Q: What is the target, and where does the binder sit?

A: It is a DUF2693 domain-containing protein from Cytophagales. The binder, an antibody Fv, covers a largely hydrophobic patch of strands and neighbouring loops with helical residues at its edge. All structures and all verdicts on binding here are computed, not measured.

Q: These are the sequences, each chain numbered sequentially rather than by an antibody scheme.

Target: MNKLTNQDRSQVFSTAWSVLPDCTNFAEALRKAWASYKLRKAMNEGIVAFVYRKKDGSFRPAAGTLQLDLLHTDYTPKSEREPQLSVLTYFDAQRMDWRSCKVANLLLAA

Starting design: VH: EVKLVESGPELKKPGETVKISCKASGFTFTDYYMNWVKQAPGKGLKWMGWIEAITGKPTYADDFKGRFAFSLETSASTAYLQINNLKNEDTATYFCARQDNPFTYLDYWGQGTTLTVSS VL: DIVMTQAPATLSVTPGDRVSLSCRASQSVGALLYWYQQKSHESPRLLLKYAKKPESGIPSRFSGSGSGSDFTLTINSVEPEDVGMYYCQNSRSTPLTFGGGTKLEIK

Modelled complex:
């Protein structure tokens, strides 16, 4: 994550506005939006560890990637439209399938 | 060049304490987990746990929840393994190893520290 | 805990042989399975990432297959320098666990 573009900053702010209803304030929403941006960029380069809160309140440690040639050659997701900014969609290396979580539910690293 | 250099061999008696060091170079220390792996003479590899370099938070495998402590000196890019109240069964080679995140591999290993505990 | 079982315990071969080393997990680990080589009196060396992706500098004779709970390390044509221990290791969850190892030796 070497250099931010104006488009990158705009996407982060758009994400923050999108997740704000699920957050206590805009500062939290912005921190979550930043976390999701960093995760997506890192997932294009490998398998990334992160944690999110599930609906039942429990925490799920996840191994996620967007770089599918690390894992298999037989899986080709069909025509996926642009993912919603409020949802982090990733390929789960534990389950070997696509999963998603709400950006507002990400647990932030230090 | 990524390197992990462990402290030298130790000869100890039961009941003593040992502190093994693992000095890292060639990478950003706080981006990684530092793992400790035990290998008793003639035996396989046994994961002892890790310490997250950015937080200093250790995680121990069940067999190593007690007499074993992981710590860091971040300014020196060094991880430590301390073993208290040494027992003969602690005789082993102890490796440190670098890990990118909890779901990845151990890509660089120290040369190992041989510990002998005998009466 | 995820138990990793390797077979055979010892594999005695002639240089040039094609050999396969088995690793079975007690529950699915997806692709979070790694292979290491340990030569006598050395530290372990990472061979394969994600069950089948070679680490940089690993000879092409080493390959991996499998996913989930059944994995295989294949050495297409064994060389004398390949003598040593081979371990599989799971990173799906803590504790990280190693198999018991397969000793590869030359007849």
């Amino acid at each position: 994550m070497n250099k931010l573009t104006n488009q990158d900053r705009s996407q982060v702010f758009s994400t923050a506005w999108s997740v704000l209803p699920d957050c206590t304030n805009f500062a939290e929403a912005l921190r979550k939006a930043w976390a999701s941006y960093k995760l997506r960029k890192a997932m294009n380069e490998g398998i990334v560890a992160f944690v999110y809160r599930k609906k039942d309140g429990s925490f799920r440690p996840a191994a996620g990637t967007l770089q599918l040639d690390l894992l298999h050659t037989d899986y080709t997701p069909k025509s996926e439209r642009e993912p919603q900014l409020s949802v982090l969609t990733y390929f789960d290396a534990q389950r070997m399938d696509w999963r998603s979580c709400k950006v507002a539910n990400l647990l932030l690293a230090a | 060049e990524v390197k992990l250099v462990e402290s030298g061999p130790e000869l100890k008696k039961p009941g003593e304490t040992v502190k093994i060091s693992c000095k890292a170079s060639g990478f950003t220390f706080t981006d990684y987990y530092m793992n400790w792996v035990k290998q008793a003479p003639g035996k396989g590899l046994k994961w002892m746990g890790w310490i997250e370099a950015i937080t200093g938070k250790p995680t121990y495998a069940d067999d190593f929840k007690g007499r074993f402590a992981f710590s860091l000196e971040t300014s020196a890019s060094t991880a430590y393994l301390q073993i208290n109240n040494l027992k003969n069964e602690d005789t082993a080679t102890y490796f440190c190893a670098r890990q990118d995140n909890p779901f990845t591999y151990l890509d660089y290993w120290g040369q190992g520290t041989t510990l002998t505990v005998s009466s | 805990d995820i138990v990793m079982t390797q077979a055979p315990a010892t594999l005695s071969v002639t240089p040039g042989d094609r050999v396969s080393l088995s690793c079975r997990a007690s529950q699915s680990v997806g692709a979070l399975l790694y292979w290491y080589q340990q030569k006598s009196h050395e530290s372990p060396r990472l061979l394969l990432k994600y069950a089948k992706k070679p680490e940089s500098g690993i000879p092409s004779r080493f390959s991996g297959s499998g996913s989930g709970s059944d994995f295989t390390l294949t050495i297409n044509s064994v060389e004398p320098e390949d003598v040593g221990m081979y371990y599989c290791q799971n990173s799906r969850s803590t504790p990280l666990t190693f198999g018991g190892g397969t000793k590869l030796e030359i007849k």

The starting design is the first baseline. VH Asn101, in CDR-H3, rests on target Ala49 and hydrogen-bonds to the Ile47 backbone, while VL Ser28 grazes target Gln94. How does VH p.Asn101Leu/VL p.Ser28Tyr alter the interaction?

A: The predicted interaction is diminished, and no reliable pose emerges. Leucine has no side-chain hydrogen-bonding groups, which may matter, but either mutation could be responsible.

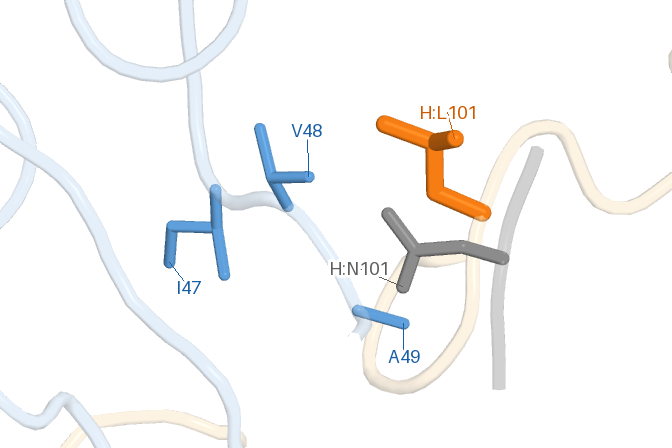
VH p.Asn101Leu is overlaid on the baseline pose near target Ile47, Val48 and Ala49, with old side chains gray, new ones orange and target residues blue in all close-ups. The close-ups each come from a single predicted structure, whose polar contacts are dashed; some don't hold up in repeat predictions, and the text doesn't count them.

Q: VL Val29, in CDR-L1, brushes target Ala93 and Gln94. Does VL p.Val29Tyr weaken or strengthen binding?

A: It is predicted to weaken it, leaving the placement uncertain. Such marginal contacts explain little, though a bulky ring might distort the loop.

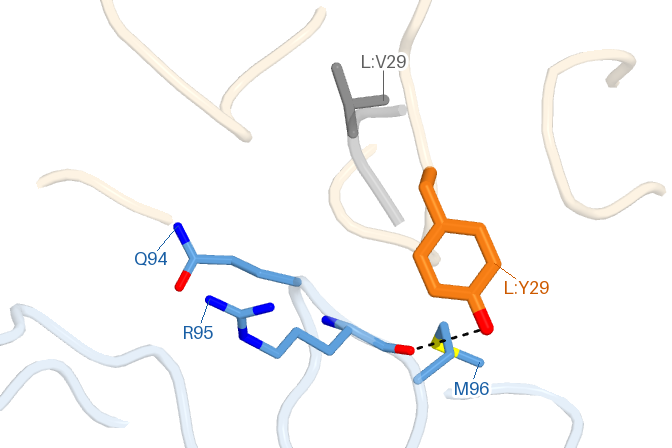
VL p.Val29Tyr is shown with target Gln94, Arg95 and Met96.

Q: VL Leu32 lies against target Ala93 and Gln94, and VL Ser91, in CDR-L3, has no consistent contact. How does VL p.Leu32Phe/p.Ser91Thr affect the favourability of binding?

A: Computed favourability goes down, with no dependable pose. A rigid ring may fit this target loop less well than leucine, although the threonine could also contribute.

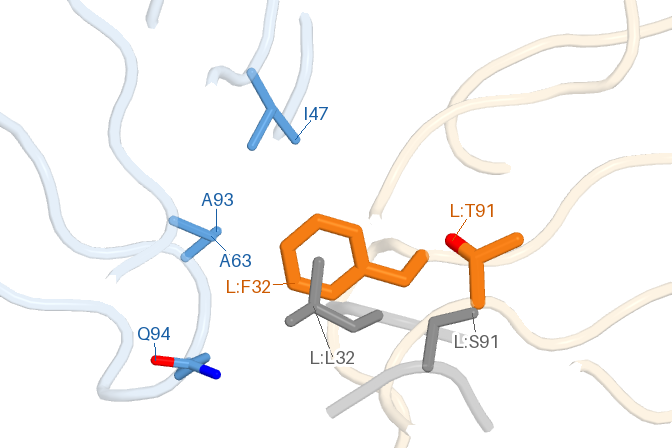
VL p.Leu32Phe/p.Ser91Thr is shown with target Ile47, Ala63, Ala93 and Gln94.

Q: VL p.Leu32Trp replaces only that leucine against target Ala93 and Gln94. Would skipping it mean missing a better binder?

A: No, predicted binding declines, and the pose is unresolved. Together with the phenylalanine design, this suggests limited room for aromatic bulk here.

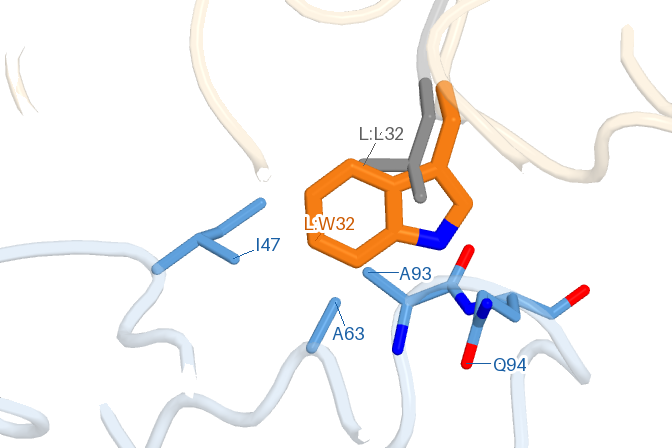
VL p.Leu32Trp is overlaid on the baseline pose near target Ile47, Ala63, Ala93 and Gln94.

Q: VL Arg92, in CDR-L3, leans on target Gln94. Is VL p.Arg92Tyr a favourable change?

A: Yes, it is predicted to be favourable, and it becomes the baseline. Tyr92 keeps that contact and adds a hydrogen bond from its own backbone to Gln94. A flat ring may support the glutamine more steadily than flexible, charged arginine.

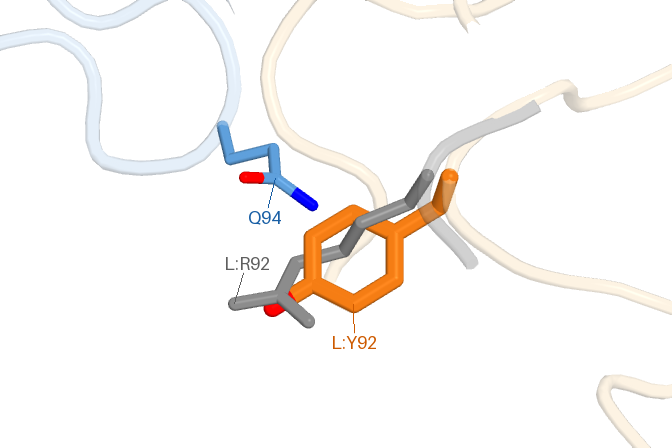
VL p.Arg92Tyr is shown with target Gln94.

Q: VH Phe103, in CDR-H3, contacts target Ala49, Pro61, Ala62, Ala63 and Gln94. Would one expect VH p.Phe103Leu to bind less well than the baseline?

A: No, much better binding is expected, and this mutation is carried forward too. Leu103 keeps those contacts except Ala49, and the pose shifts. VH Asn101 switches its hydrogen bond from the target's Ile47 backbone to the Phe50 backbone, and VH Pro102 meets target Pro61. VL Tyr50 leaves target Leu70, and VL Lys52 leaves target His72. The smaller hydrophobic side chain probably lets CDR-H3 settle better against the strands.

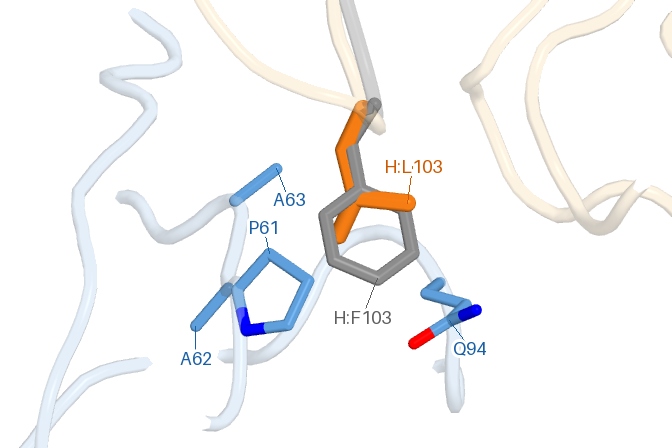
VH p.Phe103Leu is shown with target Pro61, Ala62, Ala63 and Gln94, the old binder overlaid on the new pose.

Q: VH Tyr32, in CDR-H1, makes no lasting contact, while VL Ala31 forms a backbone-to-backbone hydrogen bond with target Ala93. What does VH p.Tyr32Phe/VL p.Ala31Ser do to the interaction?

A: The modelled interaction is greatly diminished, with no trustworthy pose. Serine could still make that backbone bond, so the contacts do not explain the loss, and the two mutations cannot be separated.

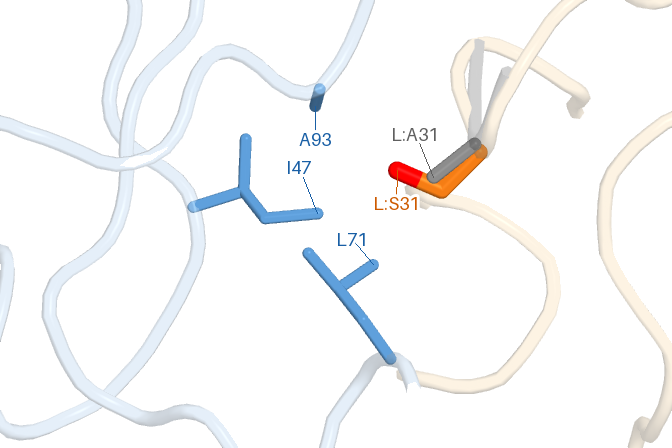
VL p.Ala31Ser is overlaid on the baseline pose near target Ile47, Leu71 and Ala93.

Q: VH Pro102 sits against target Pro61. Does VH p.Pro102Met strengthen or weaken binding?

A: It weakens predicted binding sharply, and the placement becomes unclear. Methionine is also hydrophobic, so the likelier loss is proline's compact ring and its restraint on the loop.

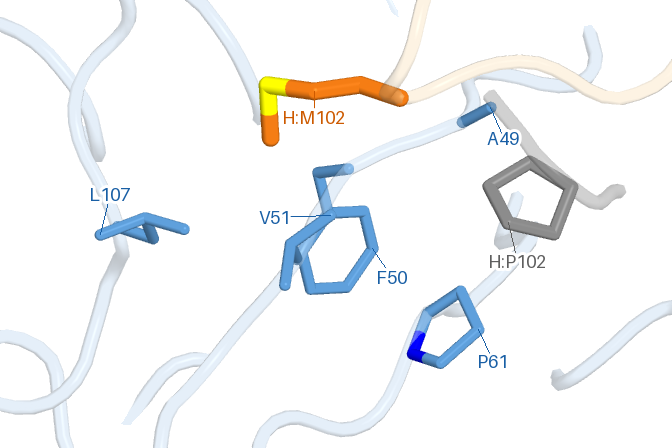
VH p.Pro102Met is overlaid on the baseline pose near target Ala49, Phe50, Val51, Pro61 and Leu107.

Q: VH p.Pro102Ala/VL p.Leu32Val shrinks the residue on target Pro61 and the one on target Ala93 and Gln94. What happens to the favourability of binding?

A: It falls steeply in the prediction, without a reliable pose. Alanine may loosen CDR-H3, and valine may lack leucine's reach, but neither is isolated here.

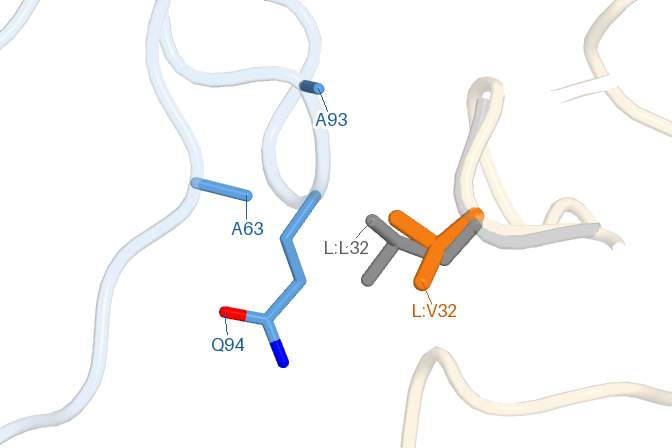
VL p.Leu32Val is overlaid on the baseline pose near target Ala63, Ala93 and Gln94.

Q: VH Leu103 nestles against target Pro61, Ala62, Ala63 and Gln94. Would passing over VH p.Leu103Lys mean missing a better binder?

A: No, predicted binding drops greatly. Lys103 still touches Pro61 and Ala62 but loses Ala63 and Gln94. This mostly nonpolar spot probably penalises a charge and suits leucine's branched shape.

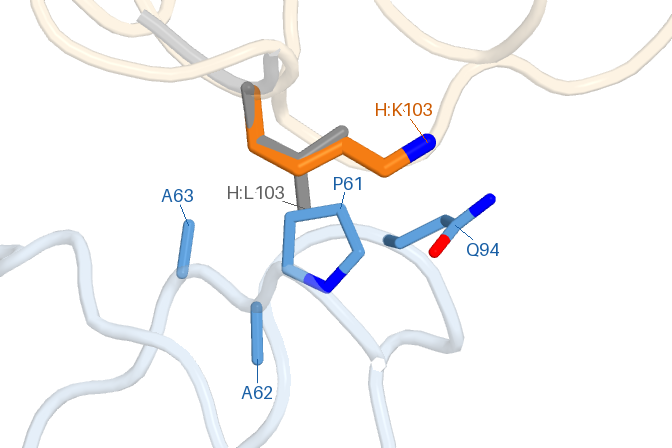
VH p.Leu103Lys is shown with target Pro61, Ala62, Ala63 and Gln94.

Q: VL Val29 now just skims target Ala93, and VL Leu32 still meets Ala93 and Gln94. Is VL p.Val29Trp/p.Leu32Lys favourable?

A: No, it is computed to be highly unfavourable, and the pose is uncertain. Bulk at VL 29 or charge at VL 32 could each be the cause.

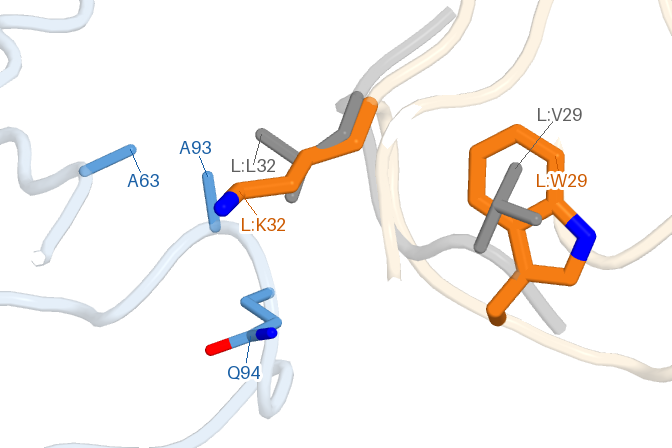
VL p.Val29Trp/p.Leu32Lys is overlaid on the baseline pose near target Ala63, Ala93 and Gln94.

Q: VH Asn101 touches target Ala49 and bonds to the Phe50 backbone, while VL Tyr50, in CDR-L2, rests on target Ile47. Is VH p.Asn101Leu/VL p.Tyr50Asp expected to bind less well than the baseline?

A: Yes, far weaker binding is predicted, with no settled pose. The design removes a hydrogen-bonding amide and swaps a ring on isoleucine for a charge, and either could be costly.

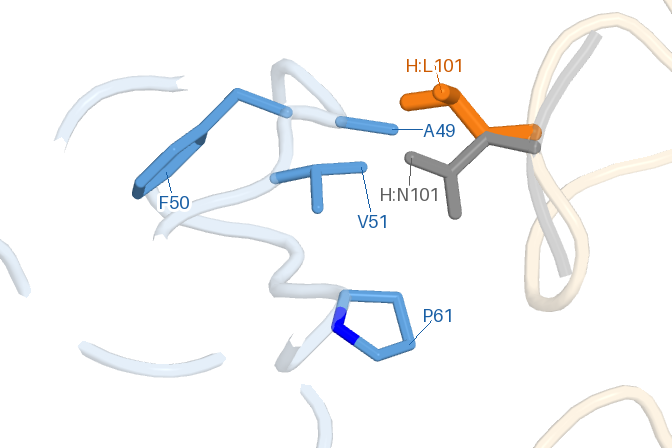
VH p.Asn101Leu is overlaid on the baseline pose near target Ala49, Phe50, Val51 and Pro61.

Q: VH Thr104, in CDR-H3, only grazes target Ala49. How does VH p.Thr104Arg alter the interaction?

A: The predicted interaction is much diminished, and no credible pose is found. So light a contact hardly accounts for that, but a long, charged side chain may crowd the interface.

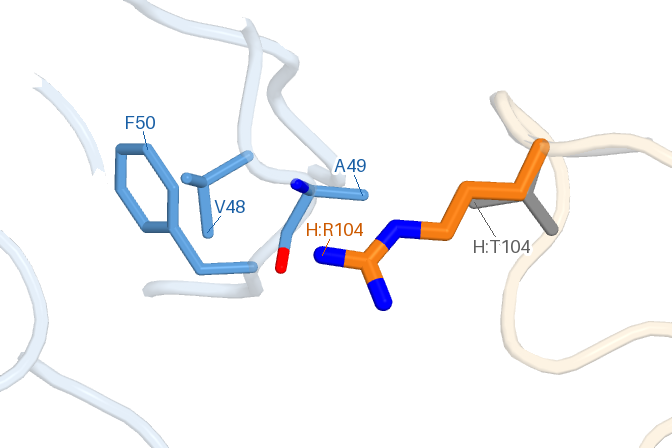
VH p.Thr104Arg is overlaid on the baseline pose near target Val48, Ala49 and Phe50.

Q: VH p.Asn101Val changes only the asparagine that meets target Ala49 and the Phe50 backbone. Does it weaken or strengthen binding?

A: It is predicted to weaken it severely, leaving the pose undetermined. With both leucine designs also declining, the inference is that the target strand's backbone needs a polar partner here.

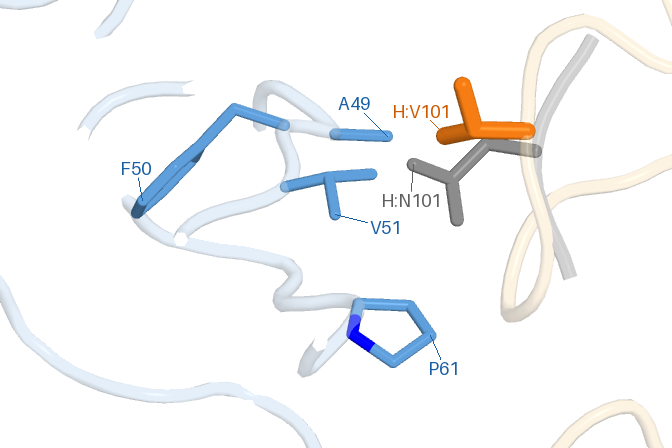
VH p.Asn101Val is shown with target Ala49, Phe50, Val51 and Pro61.

Q: VL Tyr92 lies on target Gln94 and bonds to it through its own backbone. How is the favourability of binding affected by VL p.Tyr92Leu?

A: Computed favourability goes far down, with no dependable placement. Leucine has the same backbone groups, so tyrosine's ring probably helps hold the geometry for that bond, which arginine also lacked.

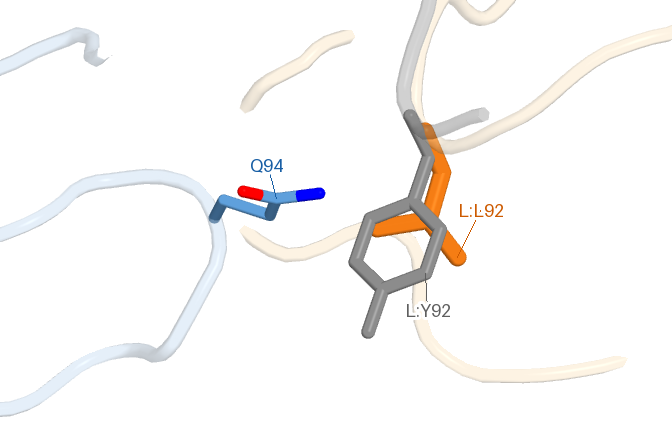
VL p.Tyr92Leu is shown with target Gln94.

Q: VL Ala31 bonds backbone-to-backbone with target Ala93, and VL Tyr50 contacts target Ile47. Would leaving out VL p.Ala31Tyr/p.Tyr50Trp mean missing a better binder?

A: Yes, it is predicted to bind better, and both mutations are kept. Tyr31 retains the backbone bond, lies against target Ile47, Leu70, Ala93 and Met96, and hydrogen-bonds to His72 and the Leu70 backbone. Trp50 keeps Ile47 and reaches target Ala63. The larger rings plausibly cover more hydrophobic surface while tyrosine's hydroxyl finds polar partners, but neither mutation can be credited alone.

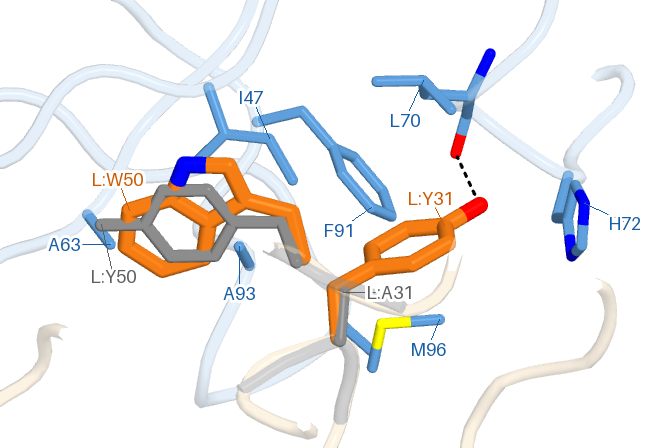
VL p.Ala31Tyr/p.Tyr50Trp is shown with target Ile47, Ala63, Leu70, His72, Phe91, Ala93 and Met96.

Q: Which design is best overall?

A: That last one, carrying VH p.Phe103Leu and VL p.Ala31Tyr/p.Tyr50Trp/p.Arg92Tyr. It is predicted to bind far better than the start, with a confidently modelled interface.

Final design: VH: EVKLVESGPELKKPGETVKISCKASGFTFTDYYMNWVKQAPGKGLKWMGWIEAITGKPTYADDFKGRFAFSLETSASTAYLQINNLKNEDTATYFCARQDNPLTYLDYWGQGTTLTVSS VL: DIVMTQAPATLSVTPGDRVSLSCRASQSVGYLLYWYQQKSHESPRLLLKWAKKPESGIPSRFSGSGSGSDFTLTINSVEPEDVGMYYCQNSYSTPLTFGGGTKLEIK

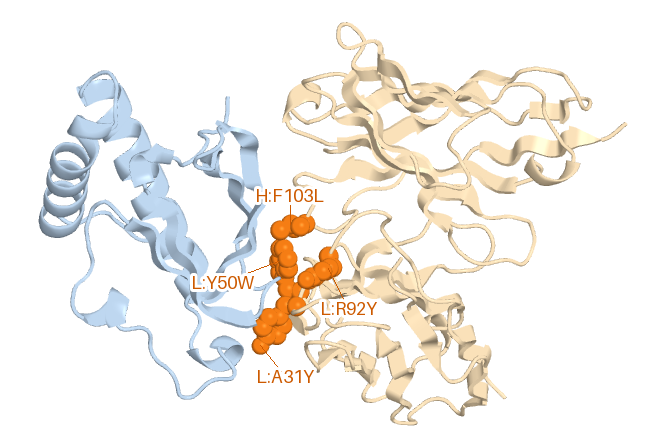
The whole final complex shows the target in pale blue, the binder in pale orange and side chains that differ from the start as orange spheres.

Q: What does this target want from a binder?

A: The predictions favour a closely fitted CDR-H3 on the strands: polar VH Asn101 bonding to the target's Phe50 backbone, rigid VH Pro102 on target Pro61, and medium-sized, hydrophobic VH Leu103 against target Pro61, Ala62 and Gln94.

Around the target's Ala93–Gln94 loop, they favour aliphatic VL Leu32 and aromatic VL Tyr92. Toward target Ile47, they favour the aromatic pair VL Tyr31 and Trp50, with the tyrosine also supplying hydrogen bonds. At the rim, VL Lys52 meets target Leu70 and framework VL Ser67 bonds to target His72, though neither is varied.

They disfavour nonpolar replacements for VH Asn101, loss of VH Pro102, lysine at VH 103, arginine at VH 104, leucine at VL 92 and large rings at VL 29 or 32. Charges at VL 32 and 50 look unpromising too, but that evidence comes only from paired mutations.